Side-chain replacements in a nanobody designed against RecX

The target was the regulatory protein RecX from Aeromonas.

Target sequence: MSENSEKTLTDALNFAMRSLASKESGERELASRLSRSGFDEALCAEVVARCKASGWVDDTRYAAMLVRSLSRRHYGPQKVRFELRRKGLSDSDITAALTCEEPDWFELAADWLARKSKLSELTDAKGRAKLLRSLLGRGFTQEQARYALAQCLSRDTDA

Starting nanobody (the binder), numbered sequentially like the target: EVQLVESGGRLVRTGGSLRLSCAASGFTVGTSNMGWFRQAPGKEREVVAAISAKDGFPWHADFVKGRFTISRDNAKNTVYLQMNSLKPEDTAVYYCAANSPSGGLSGMEYWGQGTQVTVSS

The two are predicted to dock like this:
């Protein structure tokens, strides 16, 4: 490692630790923040490796946190996978996080729809089509969206 | 219930020393990433030092270069901040913070109520 770089390893590590103290991130996101702040590629890689070795950054932890956060906001699995890939997480980390957290996608879809819909929309064919598109837009599968419509219609007509 | 109780903050002259203590209950300090943070009046809270659960490796912010040392005593379930060569700009409320097991530095879940450090010229 060059002793003569414009920014030292110590400077880069301090930047990384302040960044991680402010907001959790994955390895790729941390490297990107370092690069944007003017640290060269070798320093970025070294700092990320050191933070990973000490557990200050951890893609497995970050993926699990994101799955919990996005599912609590009632996003469906397709949106969750998309967002995690966009954060630079590997497919294996994403799959592991989804397996570990096991969100109940069907009930999440139904819960979201219950908060957003009116009985008049649920009993109208055009209304149901619009609600179906909204559920798909949140990343739910066709099966999950149809389940949500059926559940909410059953719940509302019983009331 | 998780609790963190800081102690040791007081008035001290420039150049003086203090040791802050953070007694933890409801979890084992060796299982969580922990840190010391400070907040001066009118300023945002900032990280001062951290200690990794995984390897016990300490980190210290540049503005405390060689003056402050974080350490932990697993037998006493306590984290310390040894503060030497204190300066007036070190005046702040100092907080101990911890995350749940395996958490990072951000979004610290548990905070102490803070201990005041005042450094006079």
């Amino acid at each position: 490692m060059s002793e003569n770089s414009e920014k030292t390893l110590t400077d880069a590590l301090n930047f990384a630790m302040r960044s991680l103290a402010s907001k959790e991130s994955g390895e790729r996101e941390l490297a990107s923040r370092l690069s944007r702040s003017g640290f060269d590629e070798a320093l970025c890689a070294e700092v990320v490796a050191r933070c990973k070795a000490s557990g200050w950054v951890d893609d497995t932890r970050y993926a699990a946190m994101l799955v919990r956060s996005l599912s609590r906001r009632h996003y469906g699995p397709q949106k969750v996978r998309f967002e995690l890939r966009r954060k630079g997480l590997s497919d294996s980390d994403i799959t592991a996080a989804l397996t570990c957290e096991e969100p109940d996608w069907f009930e999440l879809a139904a819960d979201w729809l219950a908060r957003k819909s009116k009985l008049s929309e649920l009993t109208d064919a055009k209304g149901r089509a619009k609600l179906l598109r909204s559920l798909l837009g949140r990343g739910f599968t066709q099966e999950q969206a149809r389940y949500a419509l059926a559940q909410c219609l059953s719940r509302d007509t019983d009331a | 219930e998780v609790q963190l109780v800081e102690s040791g903050g007081r008035l001290v002259r420039t150049g003086g020393s203090l040791r802050l203590s953070c007694a933890a209950s409801g979890f084992t300090v060796g299982t969580s990433n922990m840190g010391w943070f400070r907040q001066a009046p009118g300023k945002e809270r900032e990280v001062v030092a951290a200690i990794s659960a995984k390897d016990g490796f300490p980190w210290h912010a540049d503005f405390v270069k060689g003056r402050f040392t974080i350490s932990r005593d697993n037998a006493k379930n306590t984290v310390y901040l040894q503060m030497n060569s204190l300066k007036p700009e070190d005046t702040a409320v100092y907080y101990c913070a911890a995350n749940s097991p395996s958490g990072g530095l951000s979004g610290m879940e548990y905070w102490g109520q803070g201990t005041q450090v005042t450094v006079s010229s």

All structures and changes in binding were computational predictions, and none was checked by experiment.

Trial 1 replaced two binder residues, N to S at position 33 in CDR1 and S to R at position 52 in CDR2. The variant was predicted to bind far worse than the starting design, which remained the incumbent. Both original residues had rested against target W56, and binder S52 had hydrogen-bonded to the backbone of target S54. Arginine may have been too bulky here, but the variant could not be placed reliably.

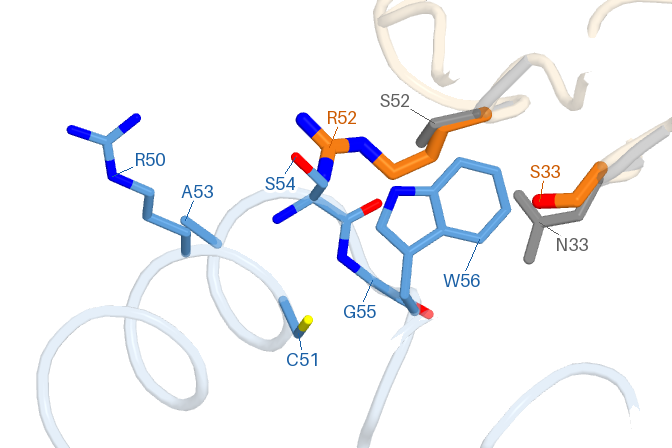
S to R at position 52 and N to S at position 33, overlaid on the earlier pose near target R50, S54 and W56, with old side chains gray, new ones orange and target residues blue. Throughout, dashed lines are the polar contacts of just the one model drawn; the text follows the consensus of the predictions, so the two can differ.

Trial 2 combined S to V at position 52 with S to G at position 102 in CDR3. Relative to the incumbent, predicted binding deteriorated sharply. No dependable binding geometry emerged. Binder S102 had only grazed target R61, so the likelier cause was valine's lack of a hydroxyl to offer the backbone of target S54.

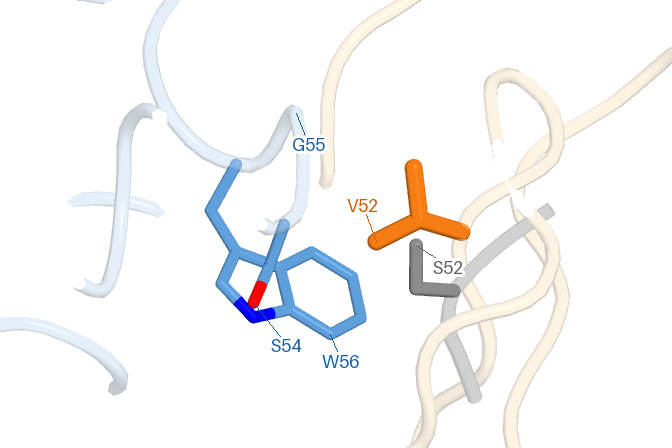
S to V at position 52, beside target S54, G55 and W56.

For trial 3, I to N at position 51 and S to R at position 52, the predicted result was much weaker binding. Binder I51, in CDR2, had made only marginal contact with target W56. A polar residue there might have unsettled the loop and compounded the loss of the serine, although the modelled complex was too uncertain to tell.

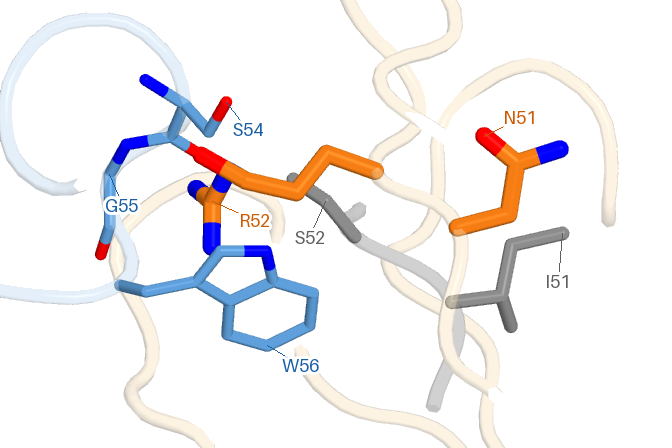
S to R at position 52 and I to N at position 51, near target S54, G55 and W56.

The trial 4 variant, S to V at position 52 and K to I at position 54, was predicted to bind worse. Binder K54 had lain against target S54, whose backbone bonded to binder S52. Hydrophobic side chains plausibly suited this polar CDR2 site poorly. Without a credible placement, the contacts could not explain why the decline was smaller than in trial 2.

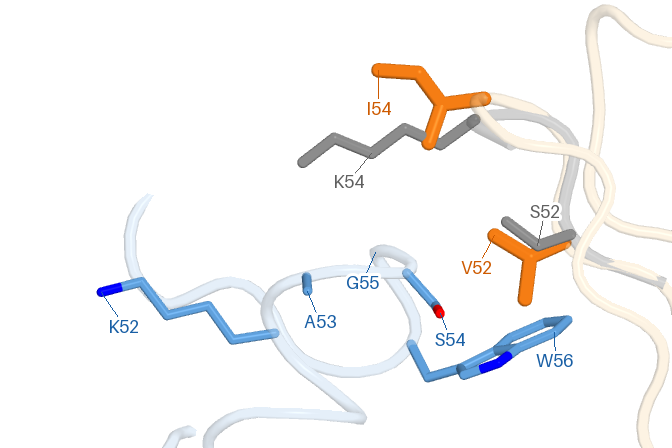
S to V at position 52 and K to I at position 54, overlaid on the earlier pose near target K52 through W56.

Trial 5 introduced D to G at position 55 in CDR2 and S to A at position 106 in CDR3. Predicted binding was essentially unchanged, and the incumbent was kept. Binder D55's hydrogen bond to target S54 disappeared, as did the contacts of binder S52 and K54 with that residue. Binder S106 had bonded to the backbones of target L20 and E24 and touched A21 through K23, whereas alanine met only K23. The contacts did not explain why these losses were tolerated.

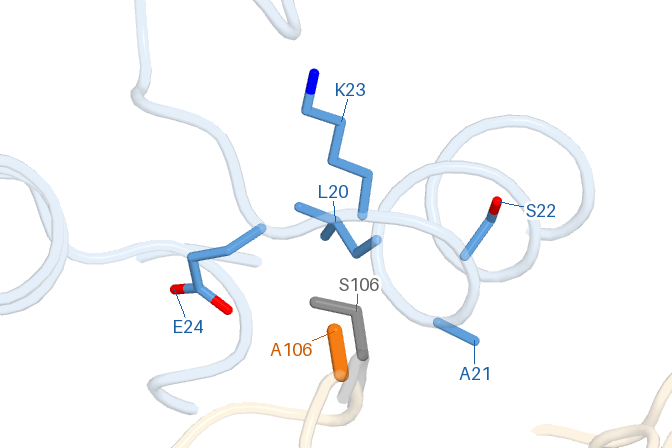
S to A at position 106, alongside target L20 through E24.

For trial 6, S to Y at position 52 and W to Y at position 59, the expected outcome was far poorer binding. Binder W59, in CDR2, had covered L13, N14 and M17 on a target helix and hydrogen-bonded to N14. Tyrosine may have been too large at position 52 and too small at 59, but the variant's orientation was unresolved.

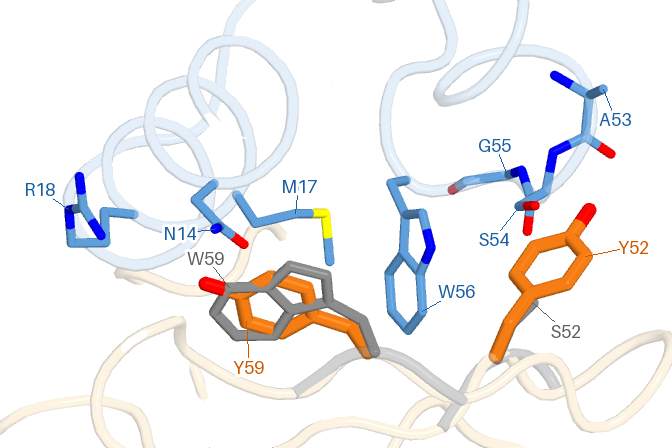
W to Y at position 59 and S to Y at position 52, overlaid on the earlier pose near target N14, M17, S54 and W56.

The trial 7 variant, W to H at position 59 and G to M at position 104, was predicted to bind far worse. It yielded no trustworthy complex. Histidine offered less nonpolar surface for target L13 and M17, while methionine may have crowded the spot where binder G104, in CDR3, had skimmed target E24 and R61.

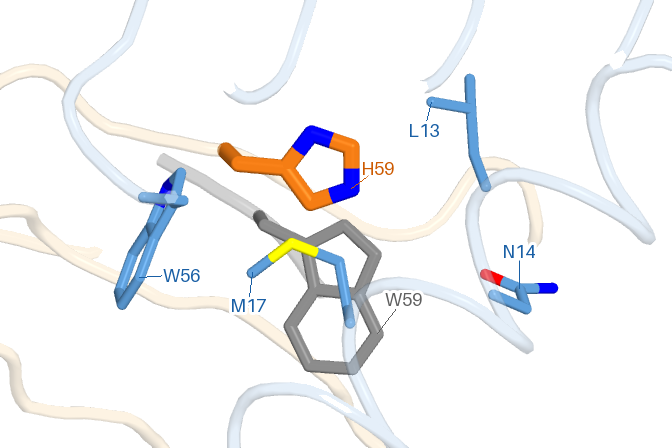
W to H at position 59, with target L13, N14, M17 and W56.

Trial 8 paired K to R at position 54 with G to E at position 103 in CDR3. Predicted binding improved greatly, and both replacements entered the incumbent. Binder R54 kept the contact with target S54, reached G55 and formed a salt bridge with D58, despite lying near the positive target R61. Binder E103 only brushed target G55 and R61. At target N14, the earlier hydrogen bonds from binder W59 and D62 gave way to a backbone hydrogen bond from D62. The charge pairing by arginine's broad guanidinium group was a plausible explanation, but neither replacement was tested alone.

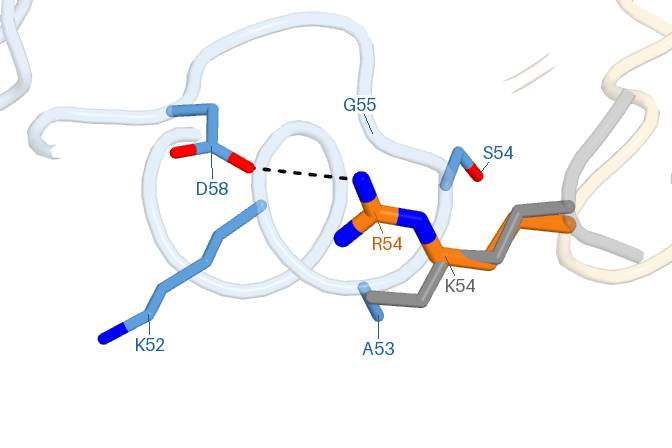
K to R at position 54, near target S54, G55 and D58.

For trial 9, N to D at position 33 and R to G at position 54, the computed outcome was much worse binding. The variant had no well-defined position on the target. Glycine could not sustain the salt bridge to target D58, and aspartate would have put a charge against the ring of target W56. Either could have contributed.

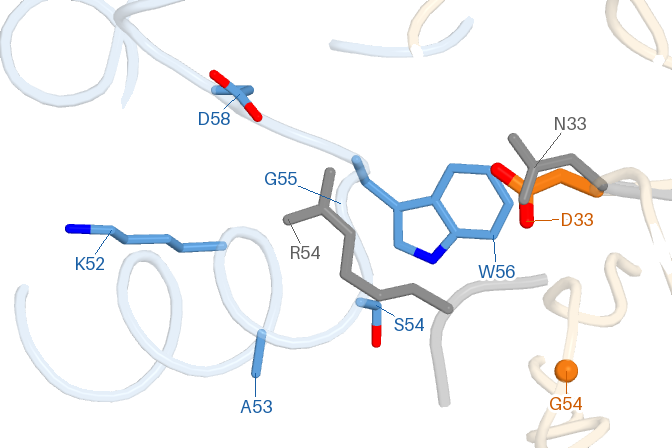
R to G at position 54 and N to D at position 33, overlaid on the earlier pose near target S54, W56 and D58.

The trial 10 variant, F to W at position 57 and P to A at position 58 in CDR2, was predicted to bind better and became the incumbent. Binder F57 had made no persistent contact, but W57 lay against target L13, M17, R50 and W56. Binder D55 gained a salt bridge to target R50, while binder W59 lost contact with target L13. The larger indole ring probably bridged the two target helices more fully. Binder A58, like the proline, had no stable contact, though it might have helped the loop adjust.

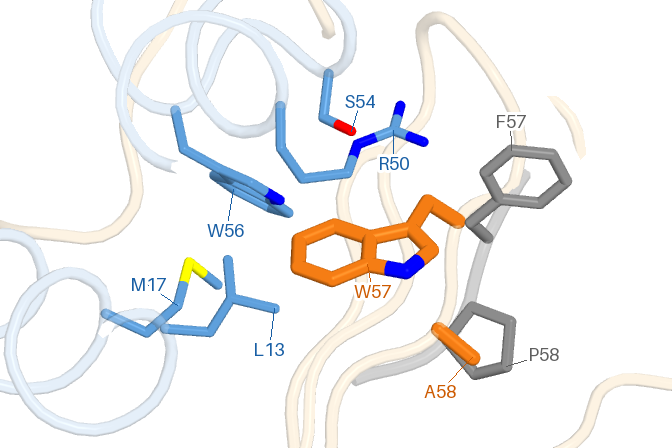
F to W at position 57 and P to A at position 58, with target L13, M17, R50 and W56.

Trial 11 tested A to G at position 53 and S to T at position 102. Computed binding stayed about level, and neither was retained. Binder position 53, in CDR2, did not engage the target with either residue. By this stage binder S102 made a backbone hydrogen bond to target R61, which threonine preserved.

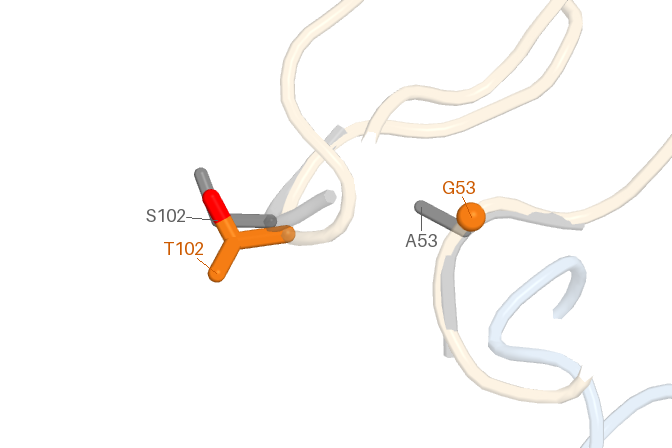
S to T at position 102 and A to G at position 53, with no target residue close enough to draw.

For trial 12, W to I at position 59 and G to H at position 104, the predicted outcome was far weaker binding. No reliable arrangement was found. Isoleucine lacked the flat ring that had covered target N14 and M17, and histidine added bulk where glycine had passed close to target E24, G55, W56 and R61. As in trial 7, the two effects could not be separated.

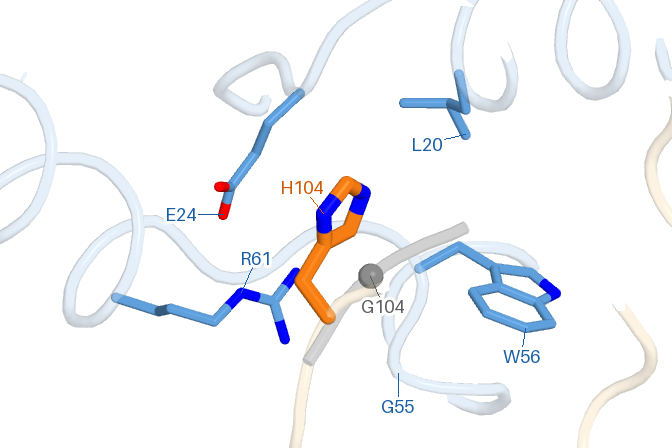
G to H at position 104, among target L20, E24, G55, W56 and R61.

The trial 13 variant, S to T at position 102 and G to S at position 107, was predicted to bind about as well as the incumbent, which stood. The backbone bond to target R61 persisted. Binder S107 lightly touched target E24, which the glycine had not engaged, but this CDR3 contact was apparently too slight to matter.

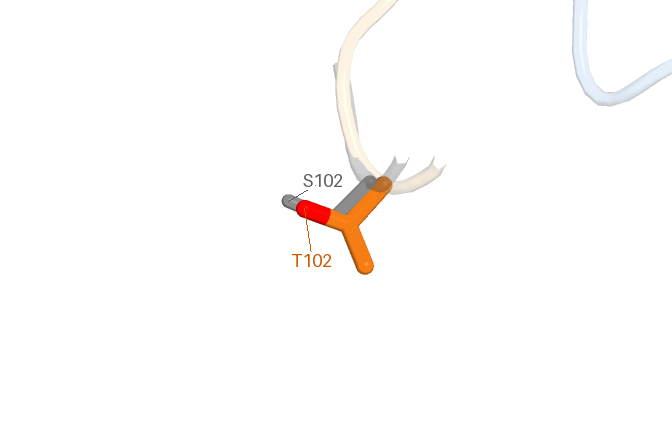
S to T at position 102, with no target residue within drawing distance.

Trial 14 joined T to S at position 28 with S to T at position 102. Modelled binding remained much the same, and the variant was set aside. Binder position 28, in CDR1, had no lasting target contact before or after, and binder T102 again kept the backbone bond to target R61.

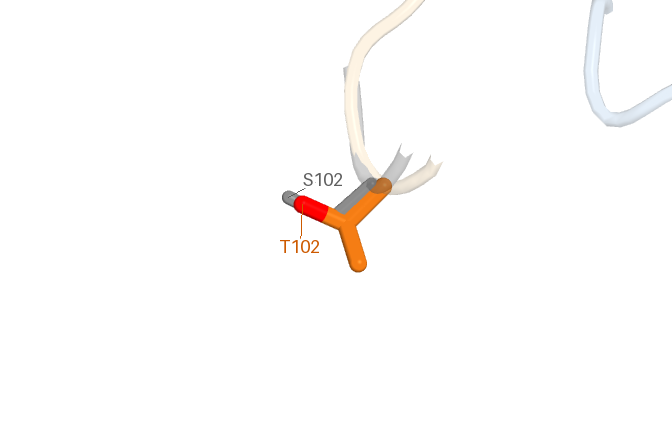
S to T at position 102, shown without target residues because none was near enough.

For trial 15, W to F at position 57 and E to G at position 103, the expected result was worse binding. Binder F57 touched only target L13, giving up M17, R50 and W56, while position 103 kept its glancing contacts. The salt bridges from binder E46 to target R18 and binder D55 to target R50 were lost, as was binder D62's backbone bond to target N14. New hydrogen bonds from binder R54 to the target K52 backbone and binder W59 to target N14 apparently did not compensate. The pattern pointed to the smaller ring without excluding a role for the glutamate.

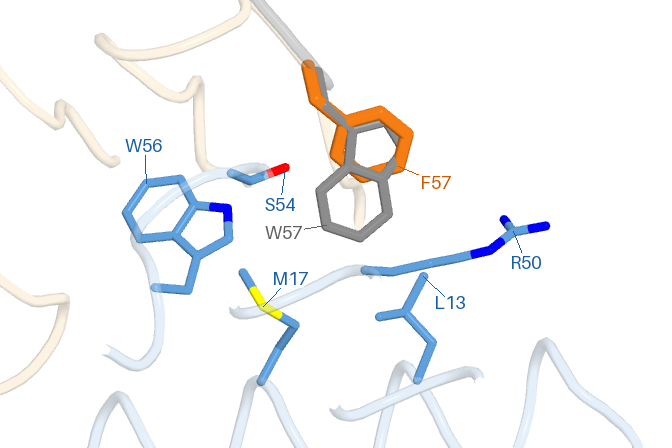
W to F at position 57, with target L13, M17, R50 and W56.

The trial 16 variant, P to A at position 101 and S to T at position 102, was predicted to bind about equally well and was not adopted. Neither residue at binder position 101 engaged the target, and the backbone bond to target R61 survived, suggesting that CDR3 did not depend on this proline's rigidity.

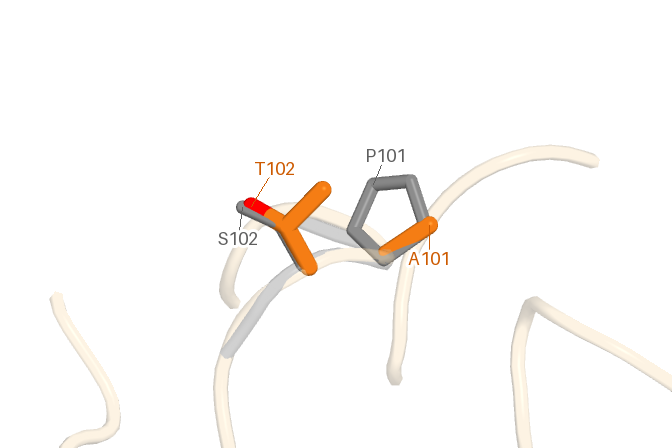
S to T at position 102 and P to A at position 101, with no target residue near enough to show.

The best design overall came from trial 10 and was predicted to bind far better than the start. It carried K to R at position 54, F to W at position 57, P to A at position 58 and G to E at position 103.

Final sequence: EVQLVESGGRLVRTGGSLRLSCAASGFTVGTSNMGWFRQAPGKEREVVAAISARDGWAWHADFVKGRFTISRDNAKNTVYLQMNSLKPEDTAVYYCAANSPSEGLSGMEYWGQGTQVTVSS

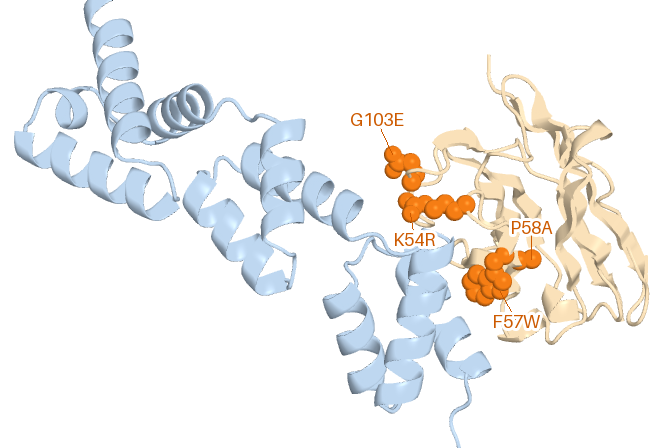
The whole final complex, with the target pale blue, the binder pale orange and side chains differing from the start as orange spheres.

Taken together, the predictions favored broad nonpolar coverage of target L13, M17, L20, A21 and W56. Tryptophans at binder positions 57 and 59 supplied it with L105, supported by N33, V47 and A50; of these, L105, V47 and A50 were never varied. Around that patch, the favored design paired opposite charges: binder R54 with target D58, binder D55 with target R50, and binder framework E46 with target R18. Its CDR3 added backbone hydrogen bonds through S102 and S106.

The predictions also favored keeping a small serine at binder position 52, tryptophan at 59 and glycine at 104. Every variant altering one of them fared worse, although always with a second replacement present. Added bulk at 52 or 104, smaller side chains at 57 or 59, and loss of the positive charge at 54 therefore appeared best avoided, while modest changes at 28, 53, 101, 102 and 107 made little predicted difference.